# Designing a nanobody against bacterial ribosomal protein uL18

The target is bacterial large ribosomal subunit protein uL18: MSKVSRRESTQKRHARIRRRVSGTSERPRLAVFRSNQHIYVQLIDDVAQHTIASASTVDPEVKDKIESGANCAAASEVGKLIAQRAKAKGIEQVVFDRGGNLYHGRVQTLADAAREAGLNF

The starting binder is a 123-residue nanobody: QVQLQESGGGLVQAGGSLRLSCTASGRSIDTLTMGWFRQAPGKDREFVAAIMVLFGVTDNAGSVKGRFTISRDNAKNTVYLQMNSLKPEDTAVYYCAAGPPNNLLNSDEYDYWGQGTQVTVSS

This is the structural model for those sequences.
């Protein structure tokens, strides 16, 4: 057990790299980033190394509908918007990447709104 | 693969300024978060600043807030760390790192690392 921490840490990093969520043009990765004041999402084609669409609480289409970028209502608007933009590009299936954020609160609300707006994941 | 090359380190007097650069090769930085970390002798590596490149969203450690600014130049595939009002406690090896756009602060979330550049701030 004297080297368990070092070996376990190495294996954990390797496993995380192996389990990294990856998107394609047909099923892009919906990557979520959350700051103190805002929430941001990207649809990423990891094969082409390209962002297909994005949305955030600083987006003009969202700013008019919210008073704060830091709450669940704002996250819901971002979820709706990214779903609309994805569907406008013919994308209905995504791979959700919460990116180390816990699946609750704003992140969960965004995901729920995106699903209600027609994204499958 | 992404390879990262830091430059701009050196010796500077307290109160002075330095600008670090980190140029990425092998991949566009547009789908990445780019960050700066530092490690002083005998201490753990700590977060300094990061930028989510697509949105231009930045975050800074509290200890450098107002003094350090991270920025990007997508045409050069490069991020910068402008370090002003340097203090002796800023002395460290500074590392550029790159990772997915989902988390700015945790070093375990960064997949690619540069070799580091030394910054030494004298009294």
């Amino acid at each position: 057990m004297s080297k368990v921490s070092r070996r376990e840490s190495t294996q954990k990093r390797h496993a995380r790299i192996r389990r990294r969520v990856s998107g394609t043009s047909e099923r892009p990765r919906l990557a979520v980033f959350r700051s103190n004041q805002h929430i941001y999402v990207q649809l990423i084609d990891d094969v082409a190394q390209h962002t297909i669409a994005s949305a955030s609480t600083v987006d003009p289409e969202v700013k008019d509908k919210i008073e704060s970028g830091a709450n669940c209502a704002a996250a819901s608007e971002v979820g709706k918007l990214i779903a609309q933009r994805a569907k406008a590009k013919g994308i209905e299936q995504v791979v959700f990447d919460r990116g180390g954020n816990l699946y609750h609160g704003r992140v969960q609300t965004l995901a729920d709104a995106a699903r209600e707006a027609g994204l499958n994941f | 693969q992404v390879q990262l090359q830091e430059s701009g380190g050196g010796l500077v007097q307290a109160g002075g300024s330095l600008r670090l650069s980190c140029t990425a090769s092998g991949r566009s930085i547009d789908t990445l978060t780019m960050g700066w970390f530092r490690q002083a002798p005998g201490k753990d590596r700590e977060f300094v600043a990061a930028i989510m490149v697509l949105f231009g969203v930045t975050d800074n450690a509290g200890s450098v807030k107002g003094r350090f600014t991270i920025s990007r130049d997508n045409a050069k595939n490069t991020v910068y760390l402008q370090m002003n009002s340097l203090k002796p406690e800023d002395t460290a090896v500074y590392y550029c790192a790159a990772g997915p756009p989902n988390n700015l602060l945790n070093s375990d979330e960064y997949d690619y690392w540069g070799q580091g550049t030394q910054v030494t701030v004298s009294s």

The site centres on the target's β-strands and neighbouring loops. From the binder's second complementarity-determining region (CDR2), Met52, Leu54, Phe55 and Val57 cover a patch that includes target Phe33, Tyr40 and Gln42. In CDR3, binder Leu104 also meets target Phe33, and binder Asn102 hydrogen-bonds to the backbone of target Val32 and Asp97. In CDR1, binder Arg27 rests against target Gln49.

Residues are numbered sequentially along each chain, not by an antibody scheme. All structures and binding outcomes here are computational predictions, and none comes from an assay.

## Step 1: M52E

The M52E variant is predicted to bind the target less avidly than the running best, here the starting design. Binder Met52 lies against the rings of target Phe33 and Tyr40, whereas the glutamate variant cannot be placed reliably. A plausible reason is the cost of burying a charge where a flexible, nonpolar side chain fits. The replacement is dropped.

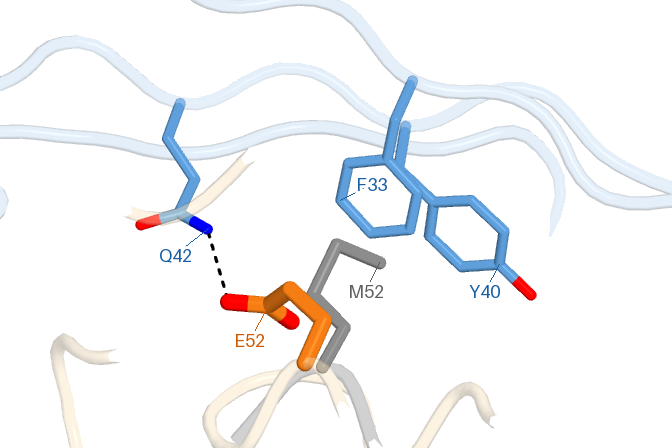
M52E is shown with target Phe33, Tyr40 and Gln42, with the old side chain gray, the new one orange and target residues blue. The close-ups each come from a single predicted structure, whose polar contacts are dashed; only those that persist from model to model count as bonds in the text.

## Step 2: F55L

If F55L were made, binding to the target would be expected to suffer. Binder Phe55, in CDR2, contacts target Tyr40, Gln42 and Ser54, and with leucine the binding geometry becomes uncertain. Because leucine is also hydrophobic, the result suggests that the ring's size or flatness matters. The starting design remains the running best.

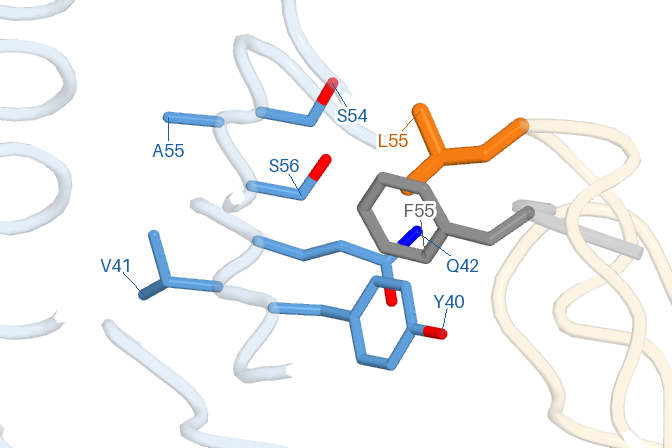
F55L is shown among target Tyr40, Val41, Gln42 and Ser54.

## Step 3: M52E/L104K

Carrying M52E/L104K, the modelled complex appears more stable than the running best. The binder shifts on the target. Its Glu52 keeps the contact with target Phe33, gives up Tyr40 and hydrogen-bonds to Gln42. Binder position 104 leaves target Phe33 and, as lysine, lies against target Gly99. Elsewhere, binder Arg27 gains a hydrogen bond to target Gln49, binder Phe55 reaches target Val41, and the backbone of binder Pro101 bonds to target Arg29.

Since M52E alone is unfavorable, L104K makes the difference in this background, perhaps by encouraging an arrangement that gives the glutamate a polar partner. L104K is not tried alone, so whether Glu52 itself helps is unknown. Both replacements are carried forward.

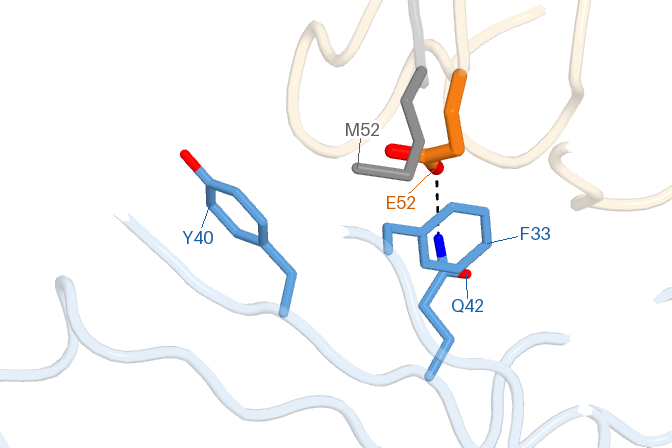
The M52E replacement of this pair is shown beside target Phe33, Tyr40 and Gln42.

## Step 4: Y112F

The Y112F variant is expected to bind less avidly than the running best. Binder Tyr112, in CDR3, hydrogen-bonds to target Gln49, while phenylalanine lacks the hydroxyl and makes no lasting contact. Binder Asn103 also loses its bond to the backbone of target Val32, and binder Asp108 and Glu109 lose contacts with target Arg20. A new contact between binder Thr31 and target Thr51 apparently does not compensate. Tyr112 stays.

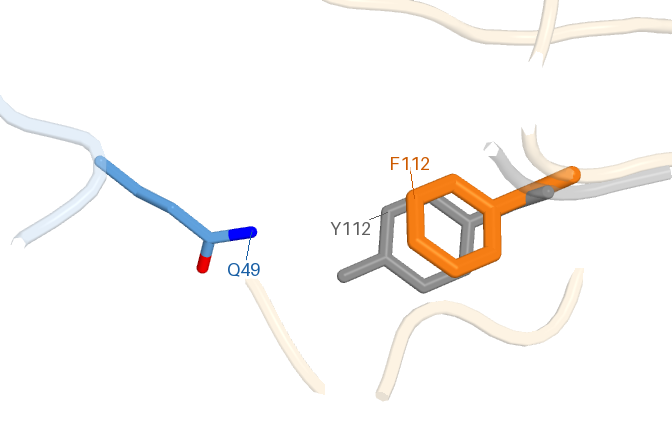
Y112F is shown next to target Gln49.

## Step 5: F55M/D108Y

If F55M/D108Y were made, predicted binding would be severely compromised. In the running best, binder Phe55 sits against target Tyr40, Val41 and Gln42, and the backbone of Asp108 in binder CDR3 bonds to target Arg20. The variant yields no dependable arrangement. Loss of the ring is a reasonable suspect, but the bulky tyrosine may contribute too. Neither replacement is kept.

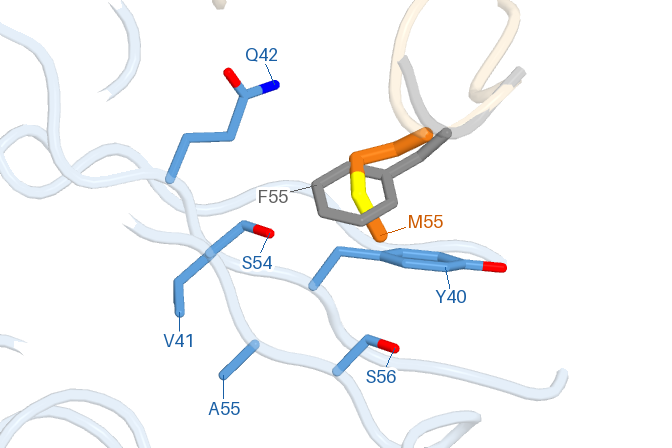
F55M is overlaid on the earlier design's pose, near target Tyr40, Val41, Gln42 and Ser54.

## Step 6: F55S

Carrying F55S, the modelled complex appears far less stable than the running best. The variant's position on the target is unresolved. Small, polar serine presumably cannot replace the broad surface that binder Phe55 lays across target Tyr40, Val41 and Gln42. The running best is unchanged.

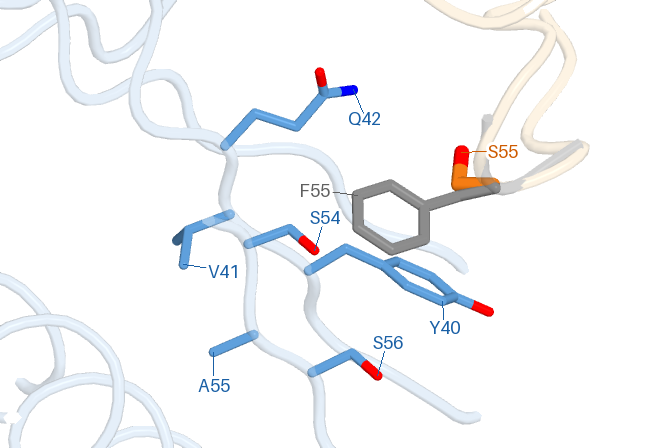
F55S is superimposed on the earlier pose, beside target Tyr40, Val41, Gln42 and Ser54.

## Step 7: F55L

The F55L variant, now in the M52E/L104K background, is predicted to bind far less avidly than the running best. As in step 2, no reliable complex emerges. Even after the binder's shift, a branched aliphatic side chain seems a poor substitute for a ring against target Tyr40, Val41 and Gln42. Binder Phe55 is retained.

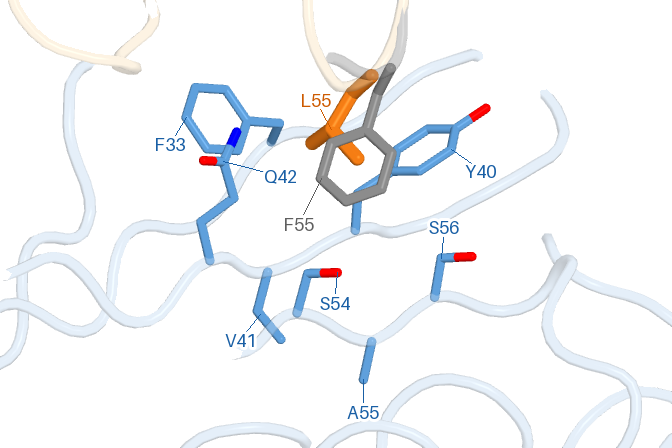
F55L is laid onto the earlier pose, with target Phe33, Tyr40, Val41 and Gln42.

## Step 8: L54N/F55L

If L54N/F55L were made, binding would be expected to weaken greatly. Binder Leu54 and Phe55 both contact target Gln42. The pair makes one polar and removes the ring from the other, leaving no trustworthy placement. F55L alone already carries a large predicted penalty, so the effect of L54N cannot be read. Both are discarded.

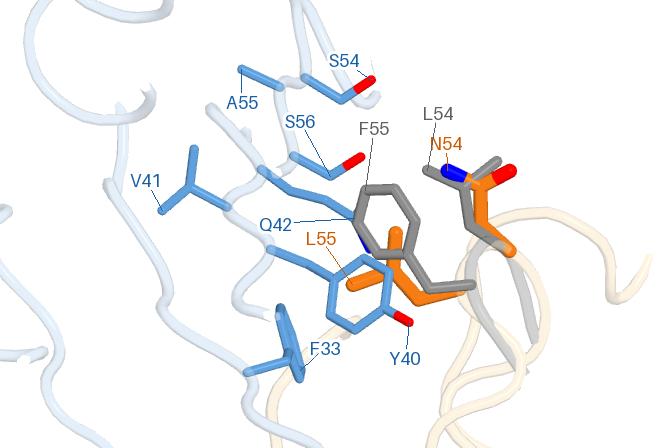
L54N/F55L is overlaid on the earlier pose, near target Phe33, Tyr40, Gln42 and Ser54.

## Step 9: D30S

Carrying D30S, the modelled complex appears more stable than the running best. Neither aspartate nor serine at this binder CDR1 position makes a persistent target contact. Elsewhere, binder Asn103 loses its contact with target Gly99, and binder Asp108 loses its backbone bond to target Arg20. These changes do not explain the gain. D30S joins the running best.

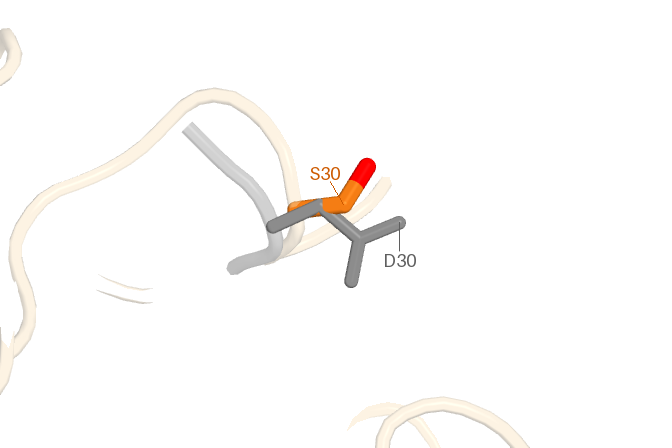
D30S is shown with no target residue near enough to draw.

## Step 10: S28A

The S28A variant is predicted to bind more avidly than the running best. Binder position 28, also in CDR1, has no sustained contact with the target before or after. Removing the hydroxyl might alter the loop's preferred shape, but the contacts offer no explanation. S28A is carried forward.

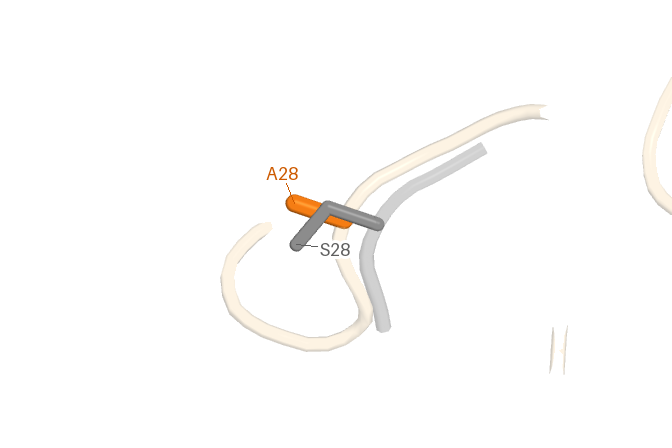
S28A is shown without target residues, as none lies close enough.

## Step 11: T31Y/F55K

If T31Y/F55K were made, predicted binding would be severely compromised. Binder Thr31, in CDR1, only grazes target Gln49, whereas binder Phe55 now contacts target Phe33, Tyr40, Val41, Gln42 and Ser54. The variant cannot be positioned with any certainty. A charge in place of this well-surrounded ring is probably costly, although the share due to T31Y is unknown. Neither replacement is adopted.

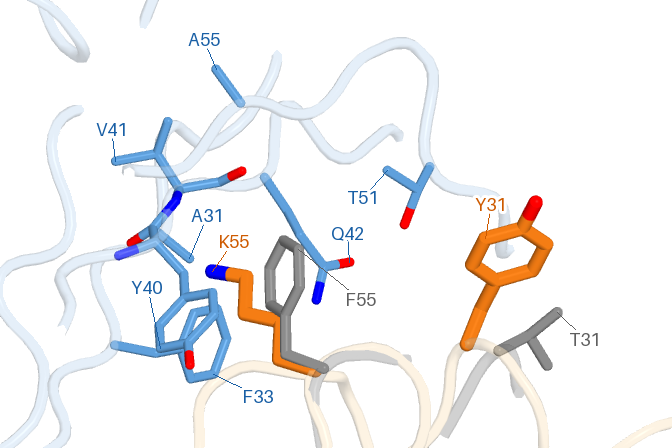
T31Y/F55K is superimposed on the earlier pose, with target Phe33, Tyr40, Gln42 and Thr51.

## Step 12: G99A/K104D

Carrying G99A/K104D, the modelled complex appears far less stable than the running best. By this stage binder Lys104 forms a salt bridge with target Asp97 and lies against target Gly99. Aspartate keeps neither contact and only brushes target Gly100. The binder's own Gly99 has no steady partner, and alanine there just reaches target Arg20.

Binder Glu109 gains a salt bridge to target Arg16. However, binder Arg27 and Asn103 lose hydrogen bonds to target Gln49 and Gly100, respectively, and binder Pro100 parts from target Arg20. Charge reversal near target Asp97 is a plausible cause, though alanine may also restrict CDR3. The pair is dropped.

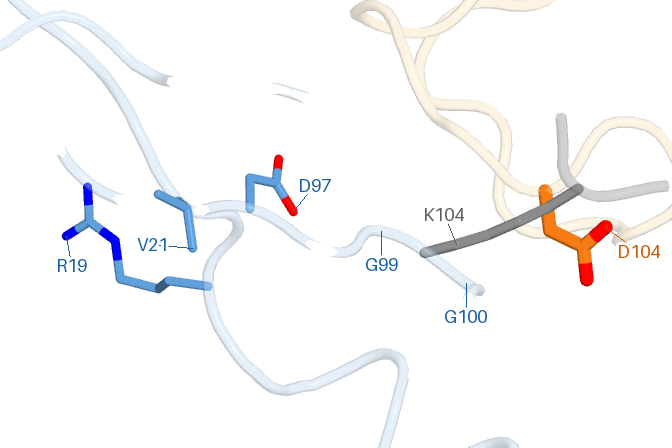
K104D is shown with target Arg19, Val21, Asp97, Gly99 and Gly100.

## Step 13: R27F/D108E

The R27F/D108E variant is expected to bind far less avidly than the running best. Binder Arg27 lies against target Gln49 and hydrogen-bonds to it, while binder Asp108 has only marginal contact with target Arg20. No dependable geometry is found for the variant. Phenylalanine cannot supply arginine's hydrogen bond, which may matter more than lengthening the acid, but the two effects are not separated. The running best stands.

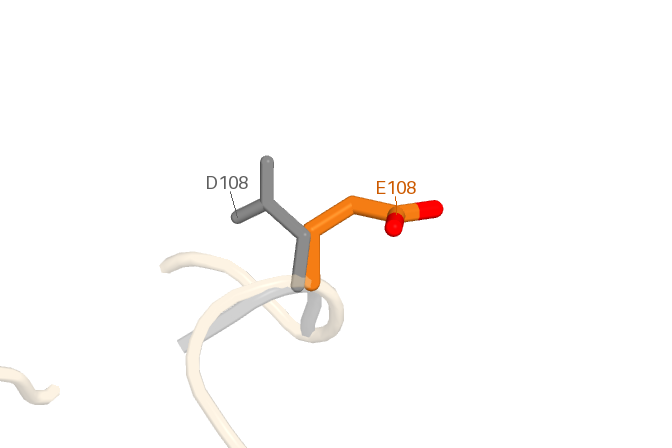
D108E is laid onto the earlier pose, with no target residue close enough to draw.

## Step 14: N102M

If N102M were made, predicted binding would be greatly impaired. Binder Asn102 now only skims target Phe33, and methionine makes similarly faint contact with target Arg29 and Phe33. Yet the binder shifts, and its Asn103 loses hydrogen bonds to the backbone of target Val32 and Gly100. Binder Asn102 may therefore matter by helping to position its neighbour, and it is retained.

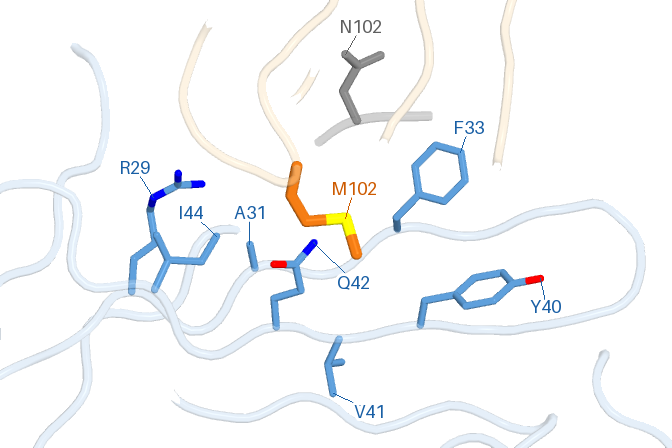
N102M is shown among target Arg29, Ala31, Phe33 and Ile44.

## Step 15: N103I

Carrying N103I, the modelled complex appears far less stable than the running best. Binder Asn103 bonds to the backbone of target Val32 and Gly100 and rests against target Gly99. Isoleucine, whose side chain cannot hydrogen-bond, instead meets target Phe33 as the binder shifts. Binder Asn102 gains a contact with target Ala31 and a hydrogen bond to target Asp97, while binder Lys104 leaves target Gly99. The new contacts apparently cannot replace the amide's hold on the target backbone, and the replacement is discarded.

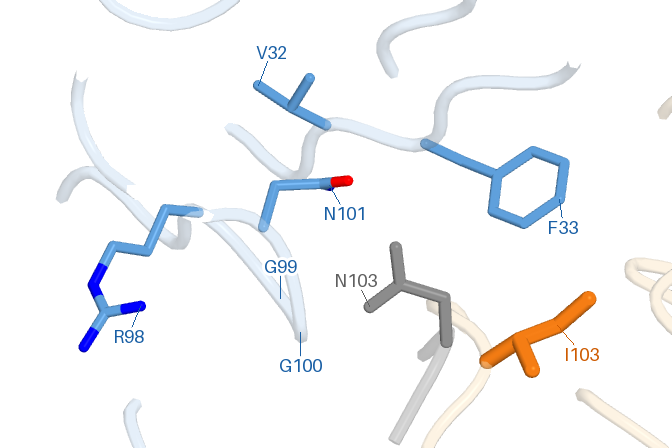
N103I is shown beside target Val32, Phe33, Gly99 and Gly100.

## The final design

The overall best is the design from step 10, S28A/D30S/M52E/L104K, which is predicted to bind far better than the starting nanobody.

Its sequence is: QVQLQESGGGLVQAGGSLRLSCTASGRAISTLTMGWFRQAPGKDREFVAAIEVLFGVTDNAGSVKGRFTISRDNAKNTVYLQMNSLKPEDTAVYYCAAGPPNNKLNSDEYDYWGQGTQVTVSS

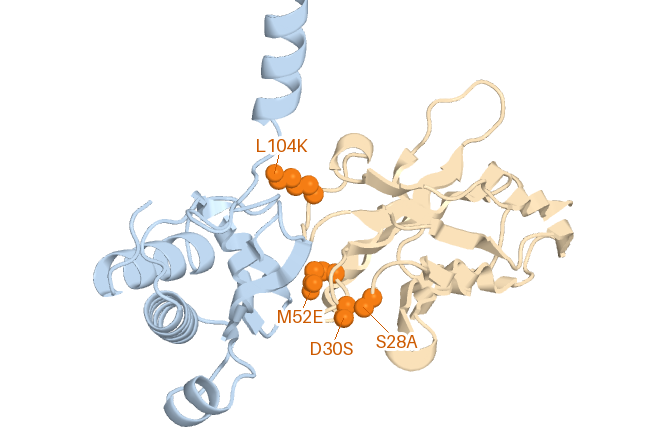
The whole final complex is shown with the target pale blue, the binder pale orange and the side chains that differ from the start as orange spheres.

## What this target wants from a binder

In CDR2, the predictions favor phenylalanine at binder position 55, spanning target Phe33, Tyr40, Val41, Gln42 and Ser54. The binder's nonpolar Leu54 and Val57 flank it. Binder Glu52 supplies a hydrogen bond to target Gln42, but is favored here only together with binder Lys104.

In CDR3, they favor matched polar groups: binder Asn103 for the backbone of target Val32 and Gly100, binder Asn102 beside it, and a positive Lys104 for target Asp97. In the final model, binder Glu109 and Asp111 form salt bridges with target Arg20, and binder Pro100 and Pro101 meet target Arg20 and Ile44, although no step tests these positions. In CDR1, binder Arg27 bonds to target Gln49, while binder Ala28 and Ser30 are preferred for reasons the contacts do not reveal.

The predictions argue against removing the ring at binder position 55, placing hydrophobic side chains at 102 or 103, or deleting the hydroxyl of Tyr112. An acid at binder position 104 and phenylalanine at 27 also look unfavorable, though that evidence comes only from paired replacements.